Interviewer: How does a binder grip a site where greasy leucines lie among charged arginines and glutamates? That is the problem posed by the 30S processome protein Utp24 from a Thermoprotei archaeon.

The target sequence: MTLMGRARYVVLLDTNFLMLPSHERVNVFASVEECLQLRPRFAVLRSTVEELRRIASEGGPKERRAALLGLELVERCGVELVDDSAIPGDSADDKIVEYARGTLRRGDKLVVATNDRELRRRLRELGVPVILYRERDHRVWLDGEV

The starting minibinder: NGLSGPEEQERRRRIRQNLPNFKLMLEILQTFFDRAVSAGDVAEAAAVQADIEEVKEIIRRNEEALQ

Modelled complex:
């Protein structure tokens, strides 16, 4: 493998994907690496972290634990935090789509990890590949190409 | 058993990749348990302890599979 062939993908994780380690006892980072057959940079938006913090304070006990575990994994596993304060949108999903538009304009490589059907539809319309978790198979699946 | 050398090596590789994150998860859950105990939240401490036991079992099974 040459250094010239190594533009690294960013995998942007949504809120619910970060709750999977608690809910499913799954290593989402290793699963994504296996699925893509490459080592991406993992990232989250600030709005996603803020949503996890809200769930950690306002959610039911199981959801609070899942959100708190996700926040610890973001901190401890080298997940990059994206400052989305300049990105338009009323929701984290809107900001993810606008982040994806910006990434495409720059020609950067992006995959989004989400099980949200509407977010997946919006991202696929932009040509952004989506990673989904399939509970039945206990593994992730790639919708699109990298 | 029934697995070829390359297939067994891949299985072991996946287990070795997954174990550090499960061990990290256990460490985090132990912190959550300590917080619940310090807060006197008996129901939360019991729920976290159950999660701890589940993750310990996952770790144990994975370590046995490497033997």
């Amino acid at each position: 493998m040459t250094l010239m062939g190594r533009a690294r993908y960013v995998v942007l994780l949504d809120t619910n994907f970060l709750m999977l380690p608690s809910h499913e006892r799954v290593n989402v980072f290793a699963s994504v690496e296996e699925c893509l057959q490459l080592r991406p940079r993992f990232a989250v938006l600030r709005s996603t972290v803020e949503e996890l913090r809200r769930i950690a304070s306002e959610g039911g006990p199981k959801e609070r634990r899942a959100a708190l575990l996700g926040l610890e994994l973001v901190e401890r596993c080298g997940v990059e935090l994206v400052d989305d304060s300049a990105i338009p949108g009323d929701s984290a999903d809107d900001k993810i789509v606008e982040y994806a538009r910006g990434t495409l304009r720059r020609g950067d490589k992006l995959v989004v990890a989400t099980n949200d059907r509407e977010l997946r539809r919006r991202l696929r319309e932009l040509g952004v590949p989506v990673i989904l978790y399939r509970e039945r198979d206990h593994r992730v699946w790639l919708d699109g190409e990298v | 058993n029934g697995l070829s050398g390359p297939e067994e090596q891949e299985r072991r590789r996946r287990i070795r990749q997954n174990l550090p994150n499960f061990k990290l998860m256990l460490e985090i859950l132990q912190t959550f348990f300590d917080r619940a105990v310090s807060a006197g939240d008996v129901a939360e401490a019991a729920a976290v302890q159950a999660d701890i036991e589940e993750v310990k079992e996952i770790i144990r099974r994975n370590e046995e599979a490497l033997q």

Designer: All structures and binding outcomes here come from computation, not measurement. Each mutant carries substitutions in the binder and is compared with the template, the best design so far.

Interviewer: Phe32 rests against target Leu68, Leu69 and Glu72, while Arg35 has no steady contact. Can phenylalanine 32 to methionine, with arginine 35 to asparagine, out-bind the template?

Designer: No, it is predicted to fall short. Met32 meets target Arg65 and Leu68, and Asn35 stays free. Losing the ring's coverage may matter, though neither substitution is isolated.

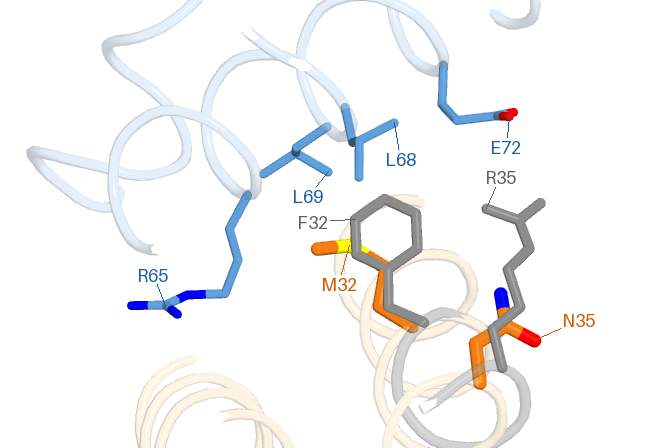
Phenylalanine 32 to methionine and arginine 35 to asparagine, old side chains gray and new orange, with target Arg65, Leu68, Leu69 and Glu72 blue. Here and below, any dashes link polar atoms that lie close in one sampled model; the description keeps to bonds found in a majority of the models.

Interviewer: Met25 touches target Pro21 and Leu69, and Asp51 forms salt bridges with target Arg25 and Arg65. Would methionine 25 to phenylalanine plus aspartate 51 to tryptophan hurt the grip?

Designer: Yes, predicted binding weakens sharply, and no reliable pose emerges. Added bulk or lost charge pairing could be responsible.

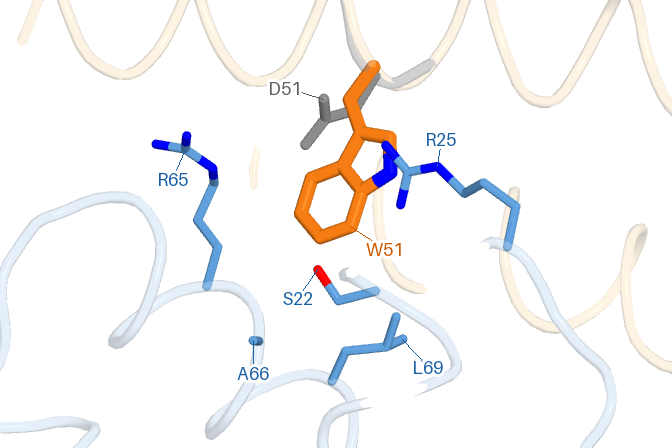
Aspartate 51 to tryptophan, overlaid on the template's pose, with target Arg25 and Arg65.

Interviewer: Leu24 lies against target Leu73 and Arg76. Might leucine 24 to glutamine make a weaker binder?

Designer: Yes, weaker in the model. Gln24 only grazes those residues, and binder Glu27 loses its salt bridge to target Arg76. A polar amide probably suits this greasy spot poorly.

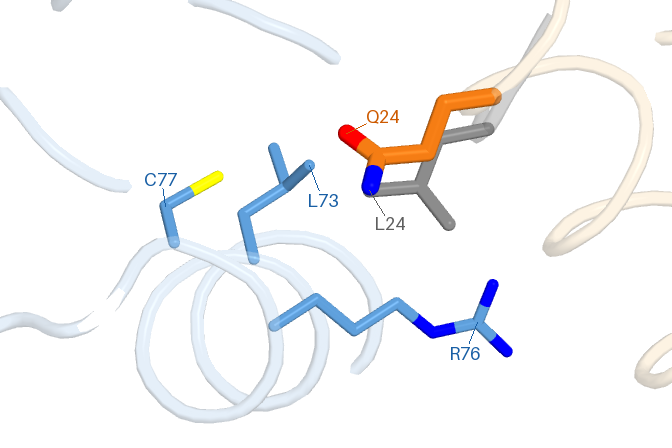
Leucine 24 to glutamine, with target Leu73, Arg76 and Cys77.

Interviewer: Take leucine 24 to phenylalanine with methionine 25 to tyrosine, where the old pair covers target Pro21, Leu69, Leu73 and Arg76. Gain, loss or no change?

Designer: A large predicted loss, with no dependable placement of the binder. Two adjacent rings may overcrowd the interface.

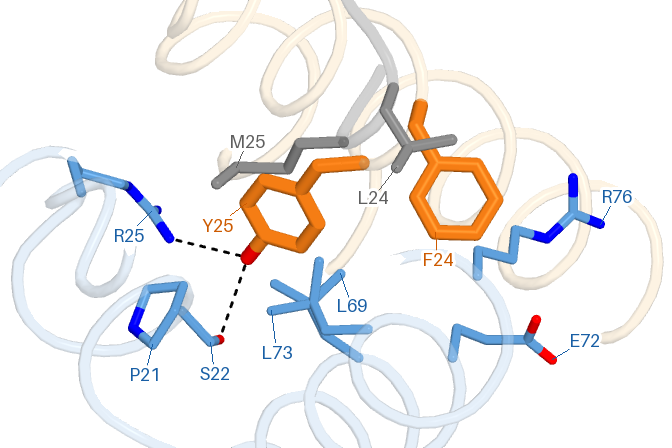
Leucine 24 to phenylalanine and methionine 25 to tyrosine, with target Pro21, Leu69, Leu73 and Arg76.

Interviewer: What is expected from leucine 24 to valine, again beside target Leu73 and Arg76?

Designer: Likely impaired binding. Val24 keeps only target Arg76. It is still hydrophobic, but apparently too short to reach Leu73.

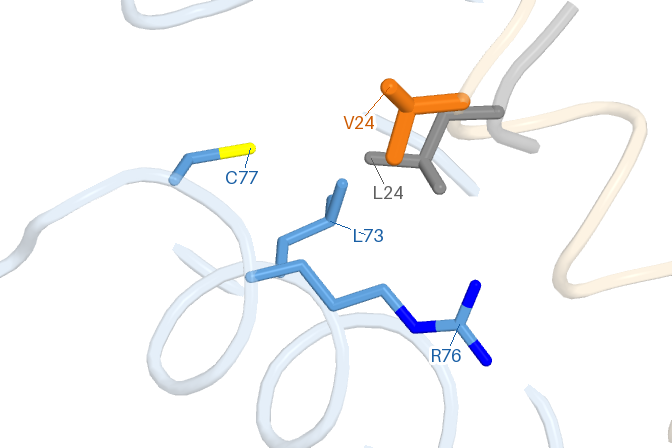
Leucine 24 to valine, with target Leu73, Arg76 and Cys77.

Interviewer: On the binder's second helix, Glu44 pairs with target Arg65. Can glutamate 44 to alanine out-bind the template?

Designer: No, the prediction is a tie, so the template stays. Ala44 has no steady contact, suggesting that this salt bridge is dispensable.

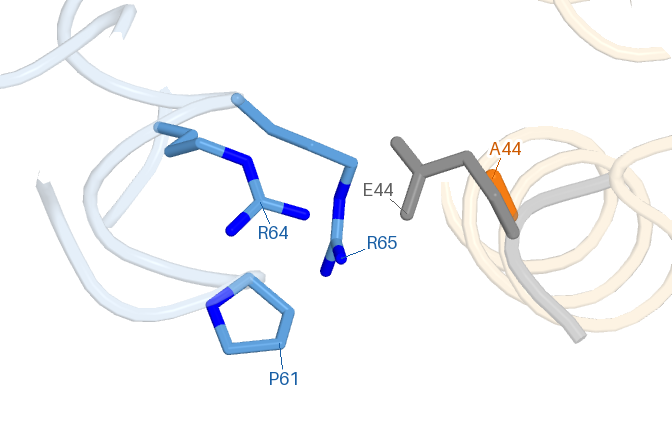
Glutamate 44 to alanine, with target Pro61, Arg64 and Arg65.

Interviewer: Val55 just brushes target Arg25. Would valine 55 to glutamate hurt the grip?

Designer: Yes, modelled binding drops steeply. Glu55 gains a salt bridge to that arginine, but binder Asn21 loses its hydrogen bond to target Asn27, and binder Glu44 its packing against target Arg65. A polar residue here may unsettle how the helices sit.

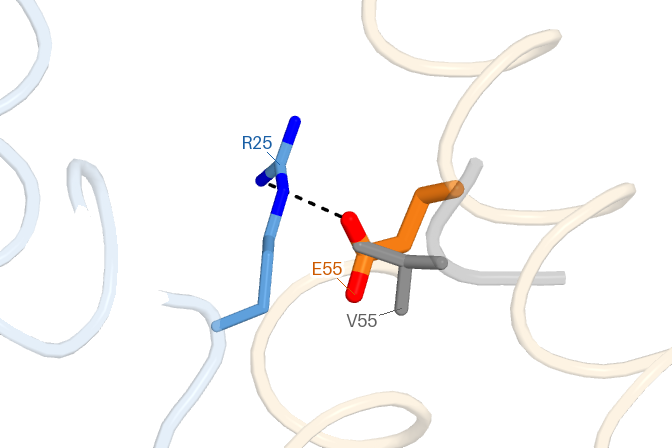
Valine 55 to glutamate, with target Arg25.

Interviewer: Might leucine 24 to asparagine, at the contact with target Leu73 and Arg76, make a weaker binder?

Designer: Yes, far weaker by prediction. Asn24 merely skims target Arg76 and Cys77. It seems to combine glutamine's polarity with a shorter reach.

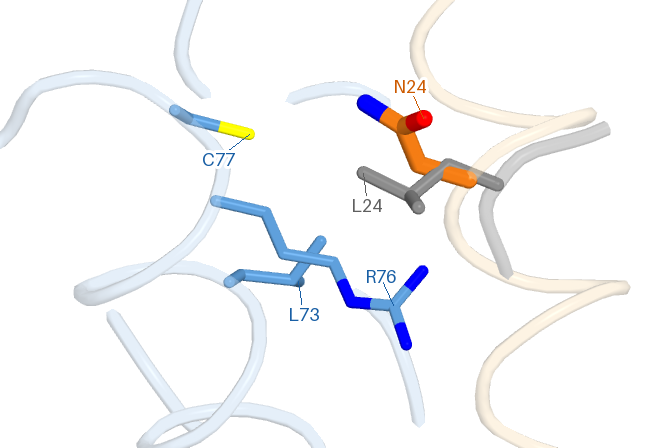
Leucine 24 to asparagine, with target Leu73, Arg76 and Cys77.

Interviewer: Ala47 grazes target Arg65, and Glu54 pairs with target Arg25. Gain, loss or no change from alanine 47 to phenylalanine plus glutamate 54 to arginine?

Designer: A large computed loss. Phe47 adds no real contact, Arg54 puts positive charge beside target Arg25, and binder Asp51 loses its bridge to target Arg65. Repulsion is plausible, though the ring may contribute.

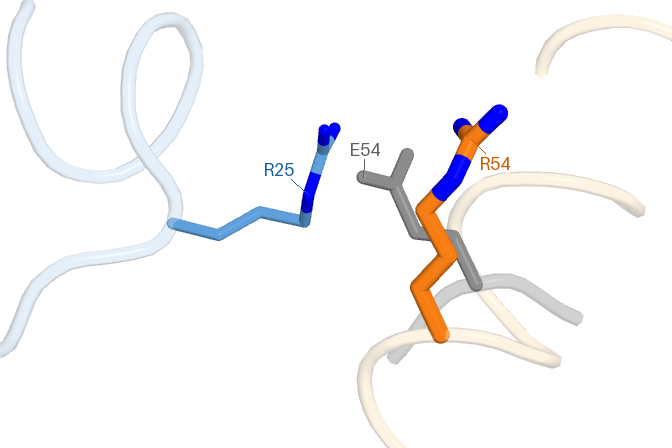
Glutamate 54 to arginine, with target Arg25.

Interviewer: Asn18 lightly touches target Asn27 and Ala30, while Gln49 has no steady partner. Can asparagine 18 to aspartate with glutamine 49 to lysine out-bind the template?

Designer: Yes, it is predicted to, and both enter the template. Their own contacts stay much the same, while binder Arg14 gains a hydrogen bond to target Ser31. The effect may be indirect, and neither earns sole credit.

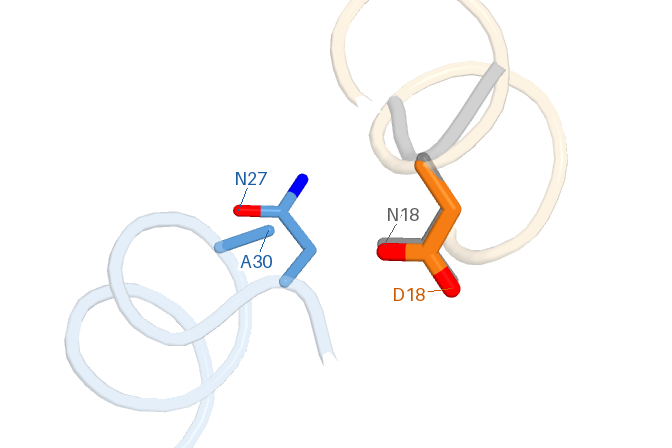
Asparagine 18 to aspartate, with target Asn27 and Ala30.

Interviewer: Phe32 covers target Leu68, Leu69 and Glu72, and Val55 brushes target Arg25. Would phenylalanine 32 to isoleucine plus valine 55 to glutamine hurt?

Designer: Yes, badly, in the model. Ile32 keeps only target Leu68, Gln55 stays marginal, and binder Arg14 loses contacts with target Ser31 and Glu34. Reduced coverage and polarity at 55 could both matter.

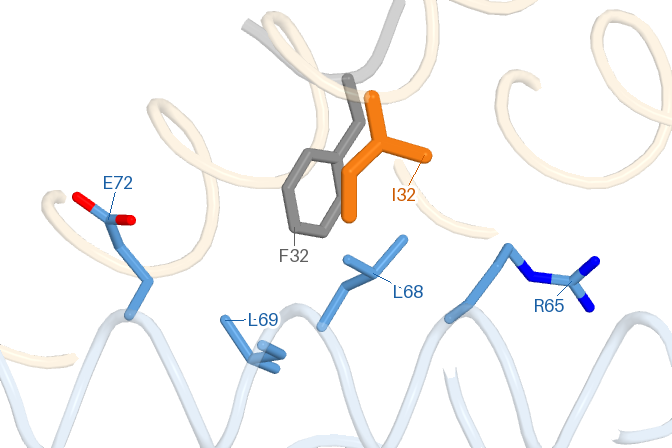
Phenylalanine 32 to isoleucine, with target Leu68, Leu69 and Glu72.

Interviewer: Arg14 hydrogen-bonds to target Ser31 and pairs with Glu34. Might arginine 14 to tyrosine make a weaker binder?

Designer: Yes, it is predicted weaker. Tyr14 still leans on target Glu34, but both polar links vanish, which probably explains the cost.

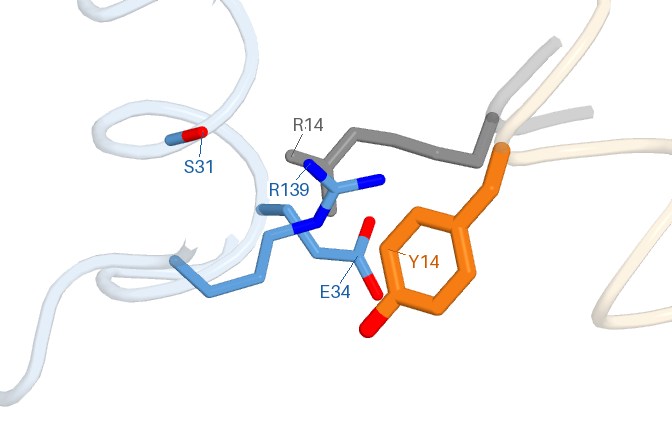
Arginine 14 to tyrosine, with target Ser31, Glu34 and Arg139.

Interviewer: With Phe32 on target Leu68, Leu69 and Glu72, and Ala47 near target Arg65, consider phenylalanine 32 to tyrosine plus alanine 47 to serine. Gain, loss or no change?

Designer: A large predicted loss, without a trustworthy pose. Burying tyrosine's hydroxyl against leucines could be costly, but there are no contacts to confirm that.

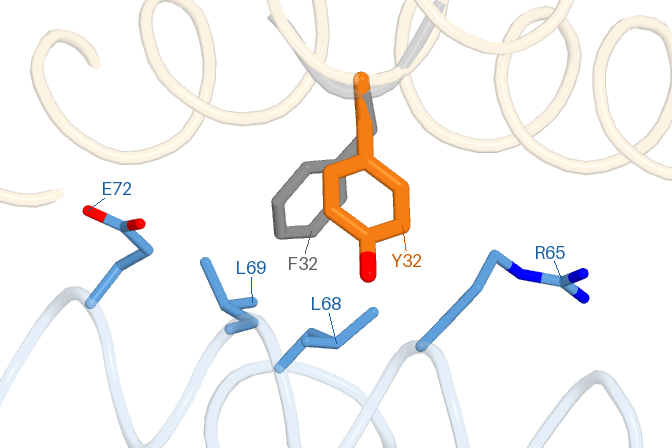
Phenylalanine 32 to tyrosine, overlaid on the template's pose, with target Leu68, Leu69 and Glu72.

Interviewer: Asn21 rests against target Asn27. What is expected from asparagine 21 to phenylalanine?

Designer: Likely improved binding, and this becomes the template. Phe21 keeps target Asn27 and adds Pro21, Phe29 and Leu73, apparently filling a hydrophobic patch. Binder Gln17 also gains target Ala30 and Glu33, although binder Arg14 and Ile28 shed some packing.

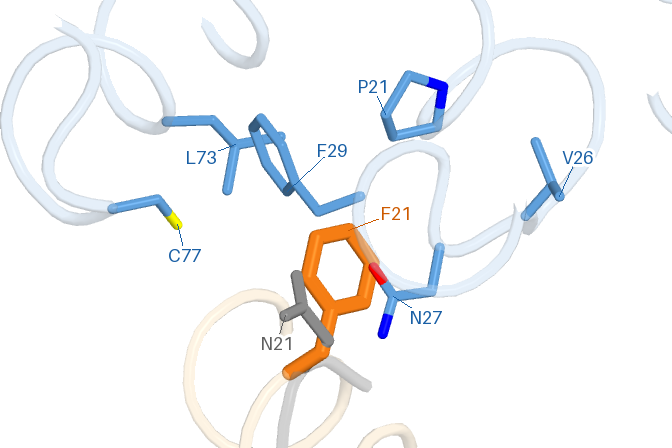
Asparagine 21 to phenylalanine, with target Pro21, Asn27, Phe29 and Leu73.

Interviewer: Met25 now sits against target Leu69. Can methionine 25 to leucine out-bind the template?

Designer: No, it ties in the model, so methionine stays. Leu25 touches target Leu69 and Leu73, and seems an equivalent hydrophobic filler.

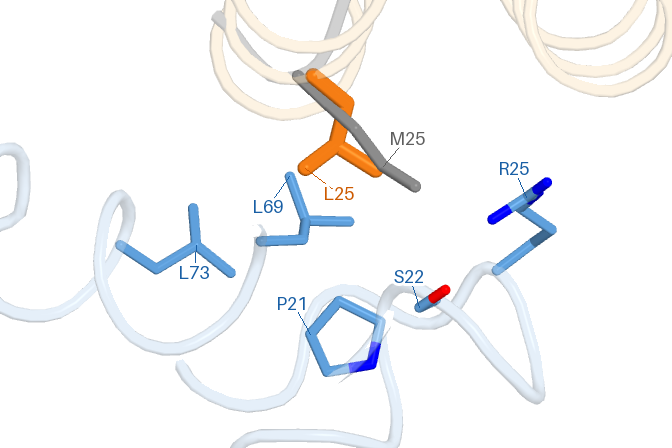
Methionine 25 to leucine, with target Pro21, Leu69 and Leu73.

Interviewer: Arg35 skims target Leu68, and Ala47 skims target Arg65. Would arginine 35 to glutamine plus alanine 47 to serine hurt?

Designer: No, predicted binding holds steady, and the template stands. Gln35 has no steady contact, while Ser47 hydrogen-bonds to target Arg65. Serine's tolerance here points to Tyr32 as the likelier problem in the earlier pair.

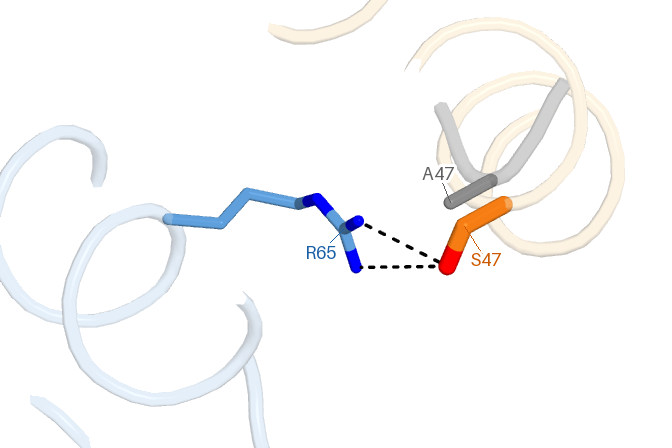
Alanine 47 to serine, with target Arg65.

Interviewer: Asp18 now hydrogen-bonds to target Asn27, and Phe22 lies on target Arg25 and Val26. Might aspartate 18 to alanine plus phenylalanine 22 to arginine make a weaker binder?

Designer: Yes, far weaker by prediction. Ala18 loses contact, Arg22 hardly reaches target Arg25, and binder Arg14 loses its links to target Ala30, Ser31 and Glu34. The missing hydrogen bond, missing ring and added positive charge could each contribute.

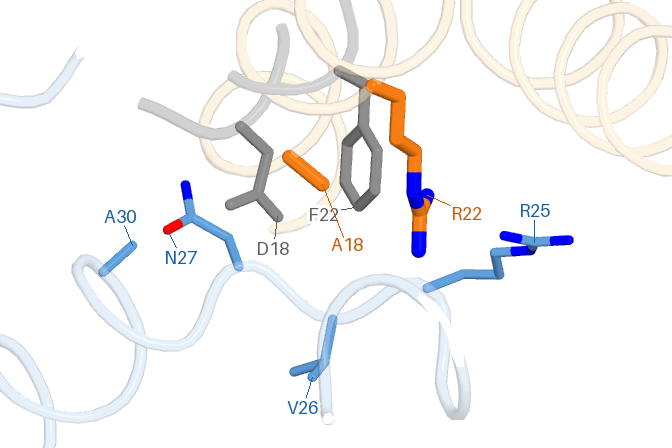
Aspartate 18 to alanine and phenylalanine 22 to arginine, with target Arg25, Val26, Asn27 and Ala30.

Interviewer: Which design comes out best?

Designer: The one carrying Asp18, Phe21 and Lys49, predicted to bind far better than the start: NGLSGPEEQERRRRIRQDLPFFKLMLEILQTFFDRAVSAGDVAEAAAVKADIEEVKEIIRRNEEALQ

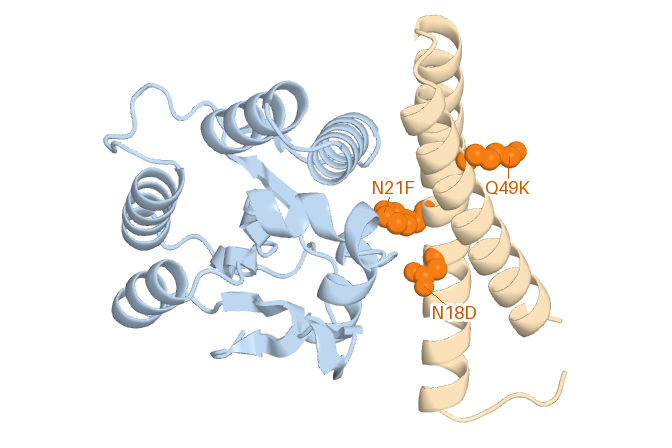
The final complex, target pale blue and binder pale orange, with side chains that differ from the start as orange spheres.

Interviewer: What does this target want from a binder?

Designer: The predictions favor a hydrophobic face on the binder's first helix: phenylalanine at 21, leucine at 24, methionine or leucine at 25, and probably the rings of Phe22 and Phe32. Around it, they favor complementary charges, with binder Arg14 facing target Glu34, and binder Asp51 and Glu54 facing target Arg25. Binder Glu44 appears optional.

They disfavor short or polar residues at 24, tyrosine at 14, and glutamate at 55 despite its new salt bridge. Less certainly, because the evidence comes from paired substitutions, they discourage rings at 25, a hydroxyl on the ring at 32, and positive charge beside target Arg25.